# Recognition of FlgN by a helical minibinder

The surface covered by the binder ran along several helices of the flagellar biosynthesis protein FlgN from Rhodobacterales. Leucine, alanine and phenylalanine side chains lay there among charged ones, and the 80-residue minibinder met them chiefly with its first helix. All structures and outcomes described here are computational predictions, untested by experiment.

Target sequence: MTSEQSACVTAIKALNGVLRQEIKALQAGDFVAVQELQAEKERLGAELKAAASLLDDSARLELRREFAALAGLIEQDRVLLERVASAAGDVGRELRRIRDRHSLGGLYGKSGQTQERPQAGSARIDASL

Starting binder sequence: NLIKKIIKINFPIKIEVFFNLKIILILLELMVDEDDEDSEESKKKIKKQKKFVEKLEEIMEDNDDPEEIVEKFEDVIKKL

Predicted complex (target, then binder):
Amino acid sequence: MTSEQSACVTAIKALNGVLRQEIKALQAGDFVAVQELQAEKERLGAELKAAASLLDDSARLELRREFAALAGLIEQDRVLLERVASAAGDVGRELRRIRDRHSLGGLYGKSGQTQERPQAGSARIDASL
Amino acid sequence: NLIKKIIKINFPIKIEVFFNLKIILILLELMVDEDDEDSEESKKKIKKQKKFVEKLEEIMEDNDDPEEIVEKFEDVIKKL
């Protein structure tokens, strides 16, 4: 095994570990832990890129199982990341939609009246700032 | 306050998506067989992926505000 191939395997194994920690953190809703993993994940990605760029065709074939395993963990992570982003995005879009409705269509509504009082809608939306 | 809390969740999530896309691009390039007839389709996918990664890298370089980064990432990803 060349030094480049050894560095590549080391980076892949470390990335697998980081991705498993990220998956666990996402499942627990621990976004601080997710953020704390970012620097290590970025560093390992750069190390993988550097080592992989030096692999010959034989080394690439020898490591196909390692590449596939890493890709599988990334897919698991992607699904969780997408679920969290979709949930957070839905709430953010709904809050913006409520804010825009009050600013653009103060006369919108089936009753044809804005709800200037009580302050439940307008004041609470503005307090989100 | 609630919108700011949502951005604090969304920003690290978008960063992790960005890092995953970079790693997947590396893996795609390593697994492509240049002699295979399907390699032309794979090369087109890799070129498209490279353009997305480059666009996201520009957003990261040009912006310091997490809210702005999240919004620009969402715009790029929706064009996928």
């Amino acid at each position: 095994m060349t030094s480049e191939q050894s560095a590549c395997v080391t980076a892949i194994k470390a990335l697998n570990g980081v991705l498993r920690q990220e998956i666990k953190a996402l499942q627990a809703g621990d976004f601080v832990a997710v953020q704390e993993l970012q620097a290590e994940k970025e560093r390992l990605g750069a190390e993988l890129k550097a080592a992989a760029s030096l692999l010959d065709d034989s080394a690439r074939l020898e490591l196909r199982r390692e590449f596939a395993a890493l890709a599988g963990l990334i897919e698991q992570d992607r699904v969780l990341l997408e679920r969290v982003a979709s949930a957070a995005g839905d709430v953010g879009r709904e809050l913006r939609r409520i804010r825009d409705r009050h600013s653009l269509g103060g006369l919108y509504g089936k009753s044809g009246q804005t709800q200037e009082r009580p302050q439940a809608g307008s004041a609470r939306i503005d307090a989100s700032l | 306050n609630l919108i700011k809390k949502i951005i604090k969740i969304n920003f690290p999530i978008k960063i992790e998506v960005f890092f995953n896309l970079k790693i997947i691009l590396i893996l795609l390039e390593l697994m492509v067989d240049e002699d295979d007839e399907d390699s032309e389709e794979s090369k087109k996918k890799i070129k498209k992926q490279k353009k997305f990664v480059e666009k996201l890298e520009e957003i990261m370089e040009d912006n310091d505000d997490p809210e702005e980064i999240v919004e620009k990432f969402e715009d790029v990803i929706k064009k996928l």

Each trial was made on the parent sequence, the best design up to that point, and compared with it.

## Trial 1: I26F

Binder Ile26 lay against the target's Leu48 and Lys49. Its replacement by phenylalanine was favored by the calculation and entered the parent sequence. The ring kept Lys49 and exchanged Leu48 for Ala52, probably finding room beside the small alanine to cover more nonpolar surface.

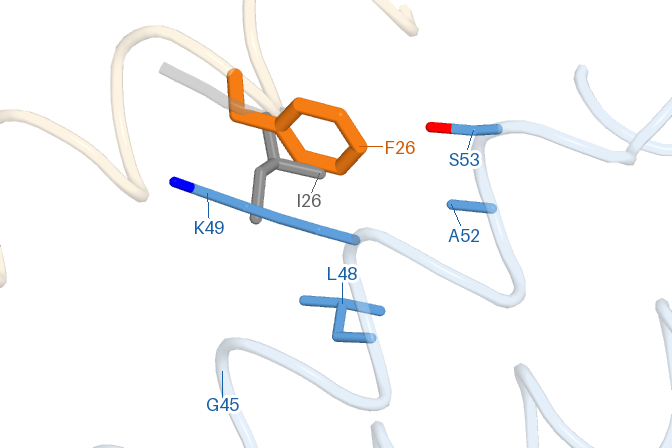
The I26F site near target Leu48, Lys49 and Ala52, with the old side chain gray, the new one orange and target residues blue. Throughout, dashed lines are the polar contacts of just the one model drawn; some don't hold up in repeat predictions, and the text doesn't count them.

## Trial 2: E16V

Binder Glu16 formed a salt bridge with the target's Lys41 and touched Gln38 and Leu81, while lying near the like charges of Glu22 and Asp77. Valine was far inferior by the score. It touched Glu22 and Leu81, and the binder shifted. Losing the salt bridge apparently outweighed any relief from repulsion.

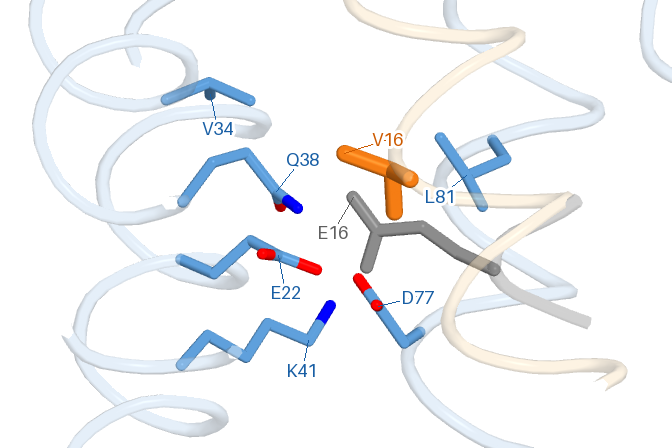
E16V among target Glu22, Gln38, Lys41, Asp77 and Leu81.

## Trial 3: E16T

Threonine was next put in place of Glu16, the partner of target Lys41. This was computed to be strongly unfavorable. It hydrogen-bonded to Gln38 and kept Leu81 but, like valine, could not pair with the lysine. Both residues are also short, β-branched and less suited to helices, so charge may not have been the only cause.

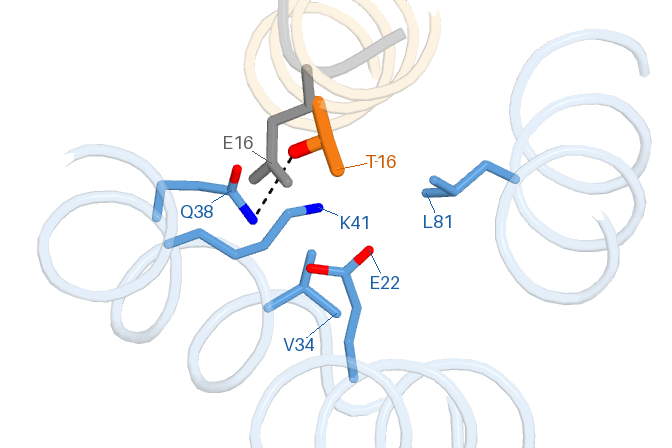
E16T with target Gln38, Lys41 and Leu81.

## Trial 4: K14Y

Binder Lys14 paired with the target's Glu82 and rested on Ala85. Tyrosine proved superior by the score and was carried forward. It retained only the Ala85 contact, while binder Leu30 gained a backbone hydrogen bond to target Arg60. A ring over the alanine may have been worth more than the ion pair.

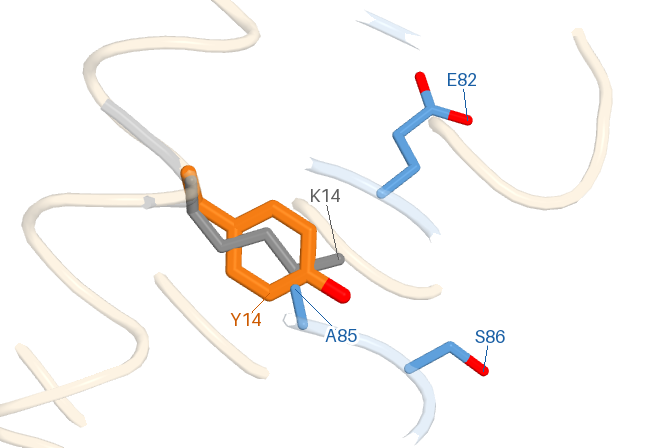
K14Y beside target Glu82, Ala85 and Ser86.

## Trial 5: L2M

Binder Leu2, which touched the target's Leu95, became methionine. The score was essentially unchanged, and leucine stayed. Methionine met the same partner, suggesting that either nonpolar chain could serve.

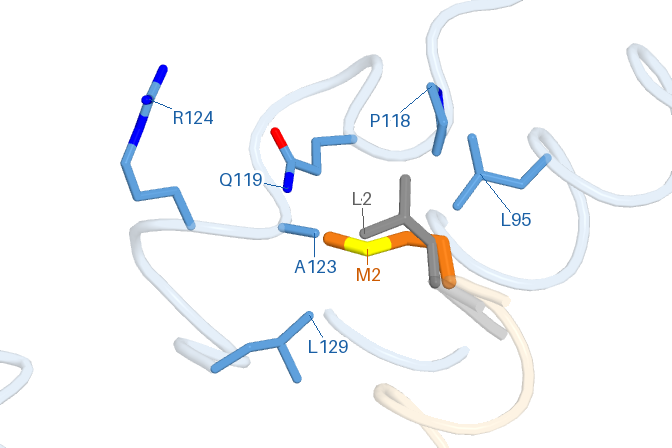
L2M near target Leu95 and Arg124.

## Trial 6: E67Q

Glu67, in the binder's third helix, had no persistent target contact at this stage. The calculation was indifferent to glutamine, which was not kept. It only grazed target Arg96, so the charge seemed to matter little.

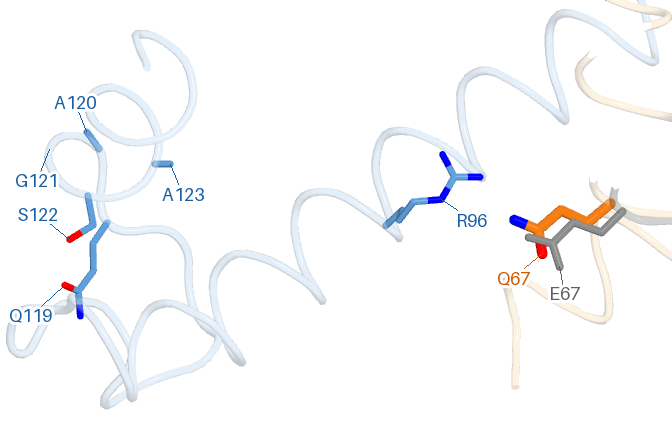
E67Q near target Arg96 and Ser122.

## Trial 7: N1T

The binder's terminal Asn1 made no lasting contact with FlgN. Threonine was computed to be neutral and was set aside. It too remained outside the interface.

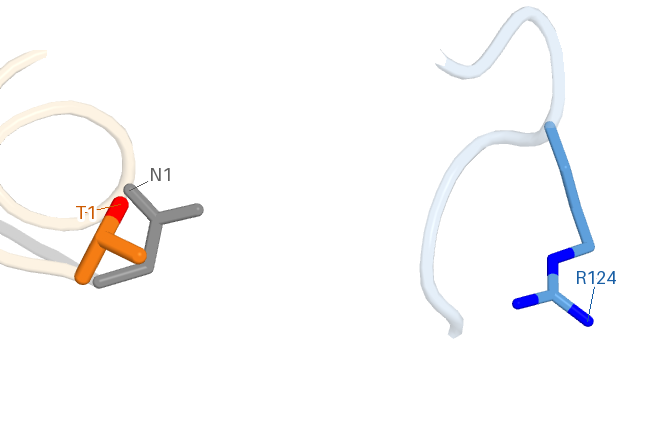
N1T with target Arg124.

## Trial 8: L27F

Binder Leu27 sat against the target's Phe67, Leu70 and Ala71. Phenylalanine was heavily disfavored by the calculation. It met Leu48 and Ile74 instead, and binder Met31 lost its backbone hydrogen bond to target Arg64 and its contact with Ala68. The ring was probably too bulky for the leucine's niche.

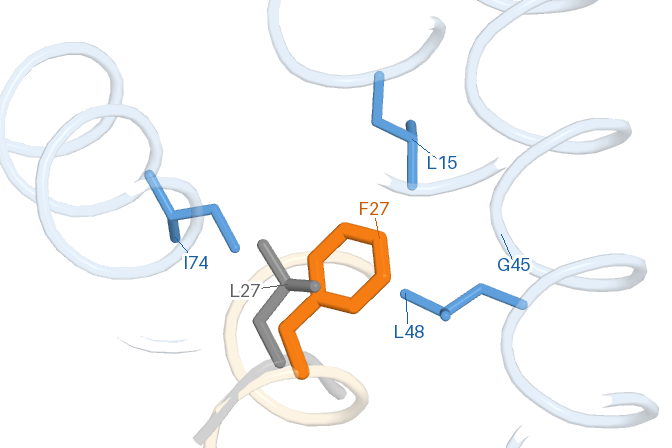
L27F with target Leu15, Gly45, Leu48 and Ile74, the old binder overlaid on the new pose.

## Trial 9: E71K

Binder Glu71, which had no stable partner on the target, was changed to lysine. The charge reversal scored about level with the parent sequence and was dropped. Lysine found no partner either.

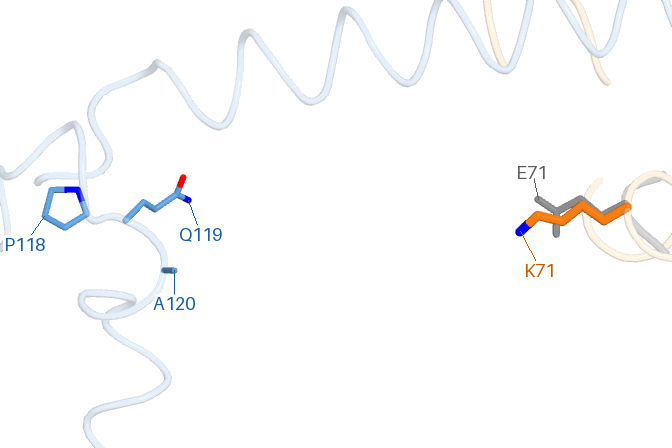
E71K with target Pro118, Gln119 and Ala120.

## Trial 10: I23F

Binder Ile23 touched the target's Lys49 and Ile74. Phenylalanine was neither favored nor disfavored, and was not retained. The binder took a different pose, with the ring against target Leu15, Lys41 and Gly45, apparently trading one set of contacts for a comparable one.

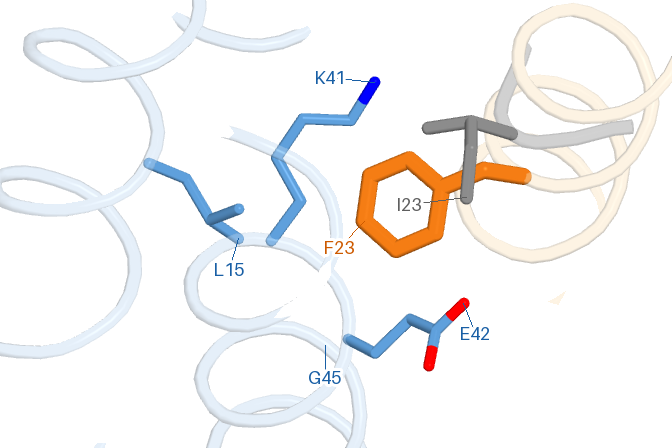
I23F with target Leu15, Lys41 and Gly45, the old binder superimposed on the new pose.

## Trial 11: I3L/I23M

Binder Ile3 rested on the target's Arg96, and Ile23 on Lys49 and Ile74. The double replacement was computed to make little difference and was not adopted. Leu3 added Gly92, while Met23 exchanged Ile74 for Gly45. Each replacement may have been neutral, or their effects may have cancelled.

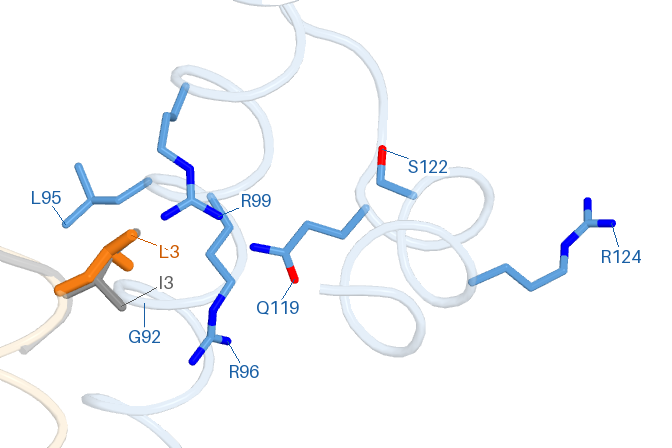
The I3L site near target Gly92, Leu95 and Arg96.

## Trial 12: N10I

Binder Asn10 lay on the target's Ala85 and hydrogen-bonded to its backbone. Isoleucine was about equal by the score, so asparagine remained. The new side chain touched target Ala88, a nonpolar contact that perhaps offset the lost bond.

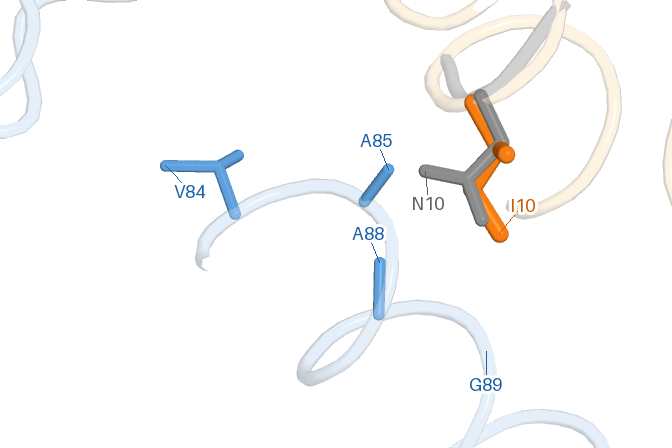
N10I beside target Val84, Ala85 and Ala88.

## Trial 13: I9F/I23M

Binder Ile9 had no consistent target contact in the parent sequence, and Ile23 touched the target's Lys49 and Ile74. The pair of replacements was computed to be favorable, and both were kept. Phe9 reached target Phe31, Val84 and Ala88, while Met23 lay on Gly45 and Lys49. Covering that nonpolar patch plausibly helped, but neither replacement was tried alone, so the gain belongs to the pair.

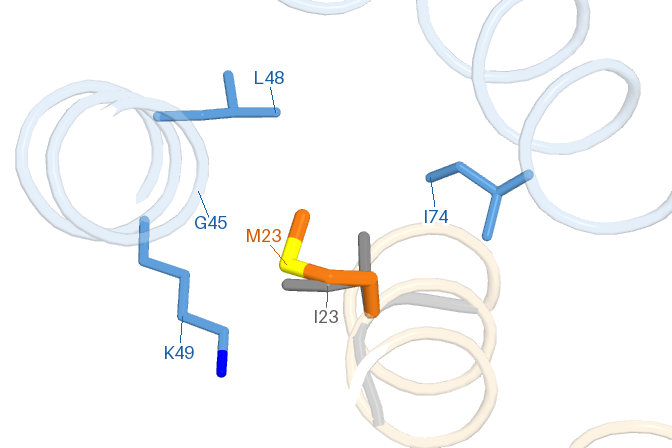
The I23M site with target Gly45, Leu48, Lys49 and Ile74.

## Trial 14: I13L

Binder Ile13 touched the target's Leu81. Its isomer leucine left the score much as it was and was not taken up. It met Val84 and Ala85 instead, seemingly an even exchange of nonpolar contacts.

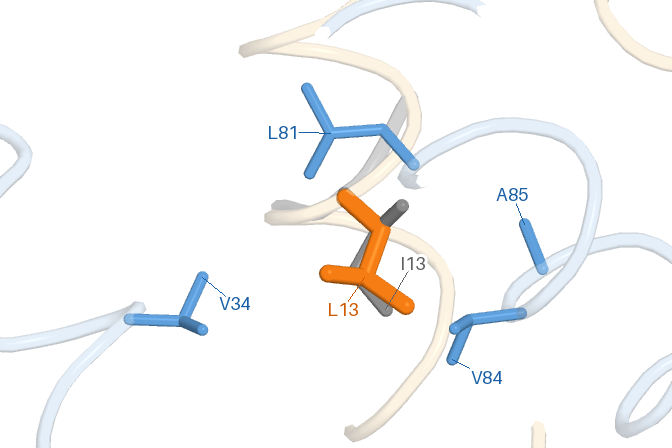
I13L among target Leu81, Val84 and Ala85.

## Trial 15: L30D

Binder Leu30 nestled against the target's Ala52, Arg60 and Phe67, with a backbone hydrogen bond to Arg60. Aspartate was inferior by the score. It only brushed the arginine, and binder Met31 lost its contacts with target Arg64 and Ala68. Despite the nearby positive charge, this site appeared to need a nonpolar side chain.

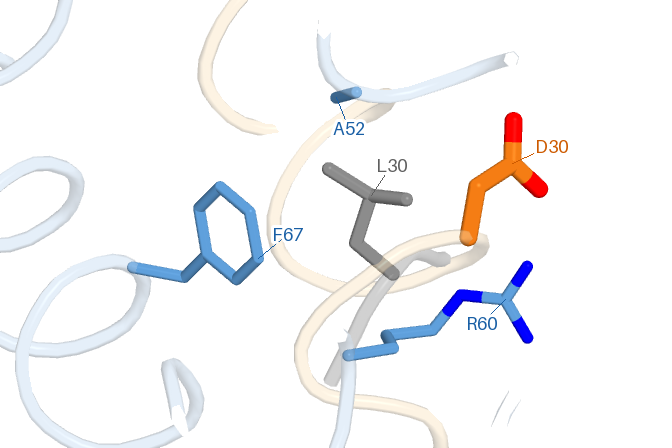
L30D with target Ala52, Arg60 and Phe67.

## Trial 16: F19Y/L80F

Binder Phe19 lay along the target's Lys41 and Glu42, and Leu80 touched Arg78. The calculation showed no clear preference, and the parent sequence stood. Tyr19 added a hydrogen bond to the Lys41 backbone, whereas Phe80 had no lasting target contact. A gain and a loss may have balanced.

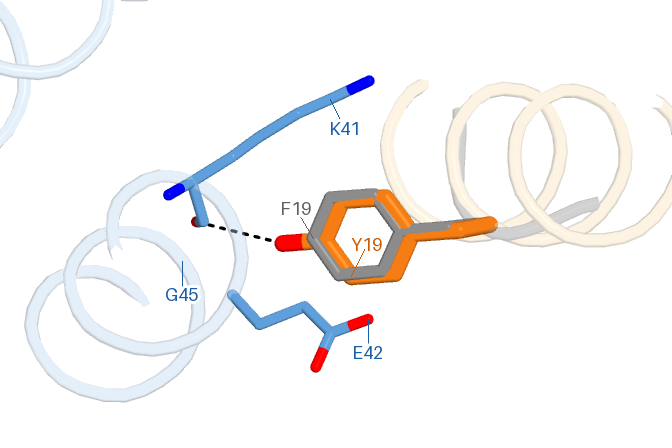
The F19Y site with target Lys41, Glu42 and Gly45.

## Trial 17: L2F/I3M

Binder Leu2 touched the target's Leu95 and Ser122, and Ile3 touched Arg96. Together the replacements were computed to be roughly neutral, and neither was kept. Phe2 met Leu95 and Arg96, and Met3 met Gly92, suggesting that this end of the helix tolerated varied nonpolar shapes.

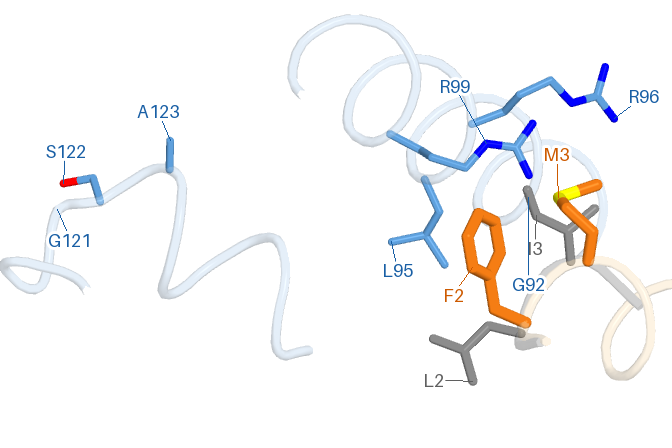
L2F/I3M near target Gly92, Leu95, Arg96 and Ser122.

## The resulting design

The best design came from trial 13 and carried I9F/K14Y/I23M/I26F. It was far superior to the starting binder by the score, and its interface was predicted with confidence.

Final binder sequence: NLIKKIIKFNFPIYIEVFFNLKMILFLLELMVDEDDEDSEESKKKIKKQKKFVEKLEEIMEDNDDPEEIVEKFEDVIKKL

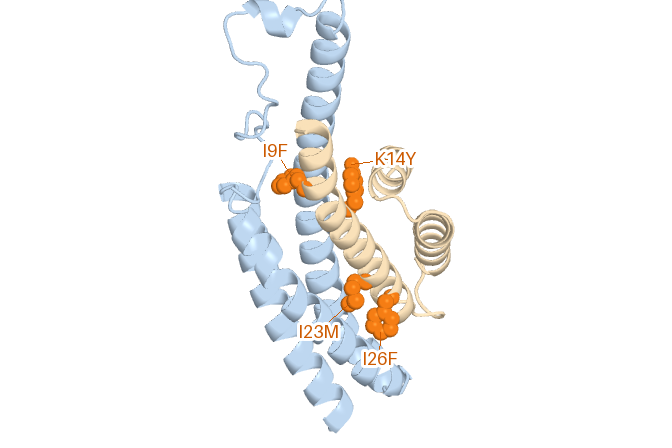
The final complex, with the target pale blue, the binder pale orange and side chains that differ from the start as orange spheres.

## What FlgN wants from a binder

The predictions favored a long, mostly nonpolar helical face with a well-placed acid. Binder position 16 did best as glutamate, paired with target Lys41. Positions 27 and 30 did best as leucines, on either side of target Phe67.

Aromatic rings were favored at binder position 26, over target Lys49 and Ala52, and at position 14, over Ala85. Phenylalanine at position 9, against the target's Phe31, Val84 and Ala88, was favored jointly with methionine at position 23. In the final model, binder Asn20 also hydrogen-bonded to target Lys41 and Asp77, and the binder backbone at positions 30 to 32 to Arg60 and Arg64, though the importance of these bonds was not tested directly.

The replacements tried at binder positions 1, 2, 3, 10, 13, 19, 67, 71 and 80, some only in pairs, changed little. The calculations argued against short, uncharged β-branched residues at position 16, a bulky ring at 27 and aspartate at 30.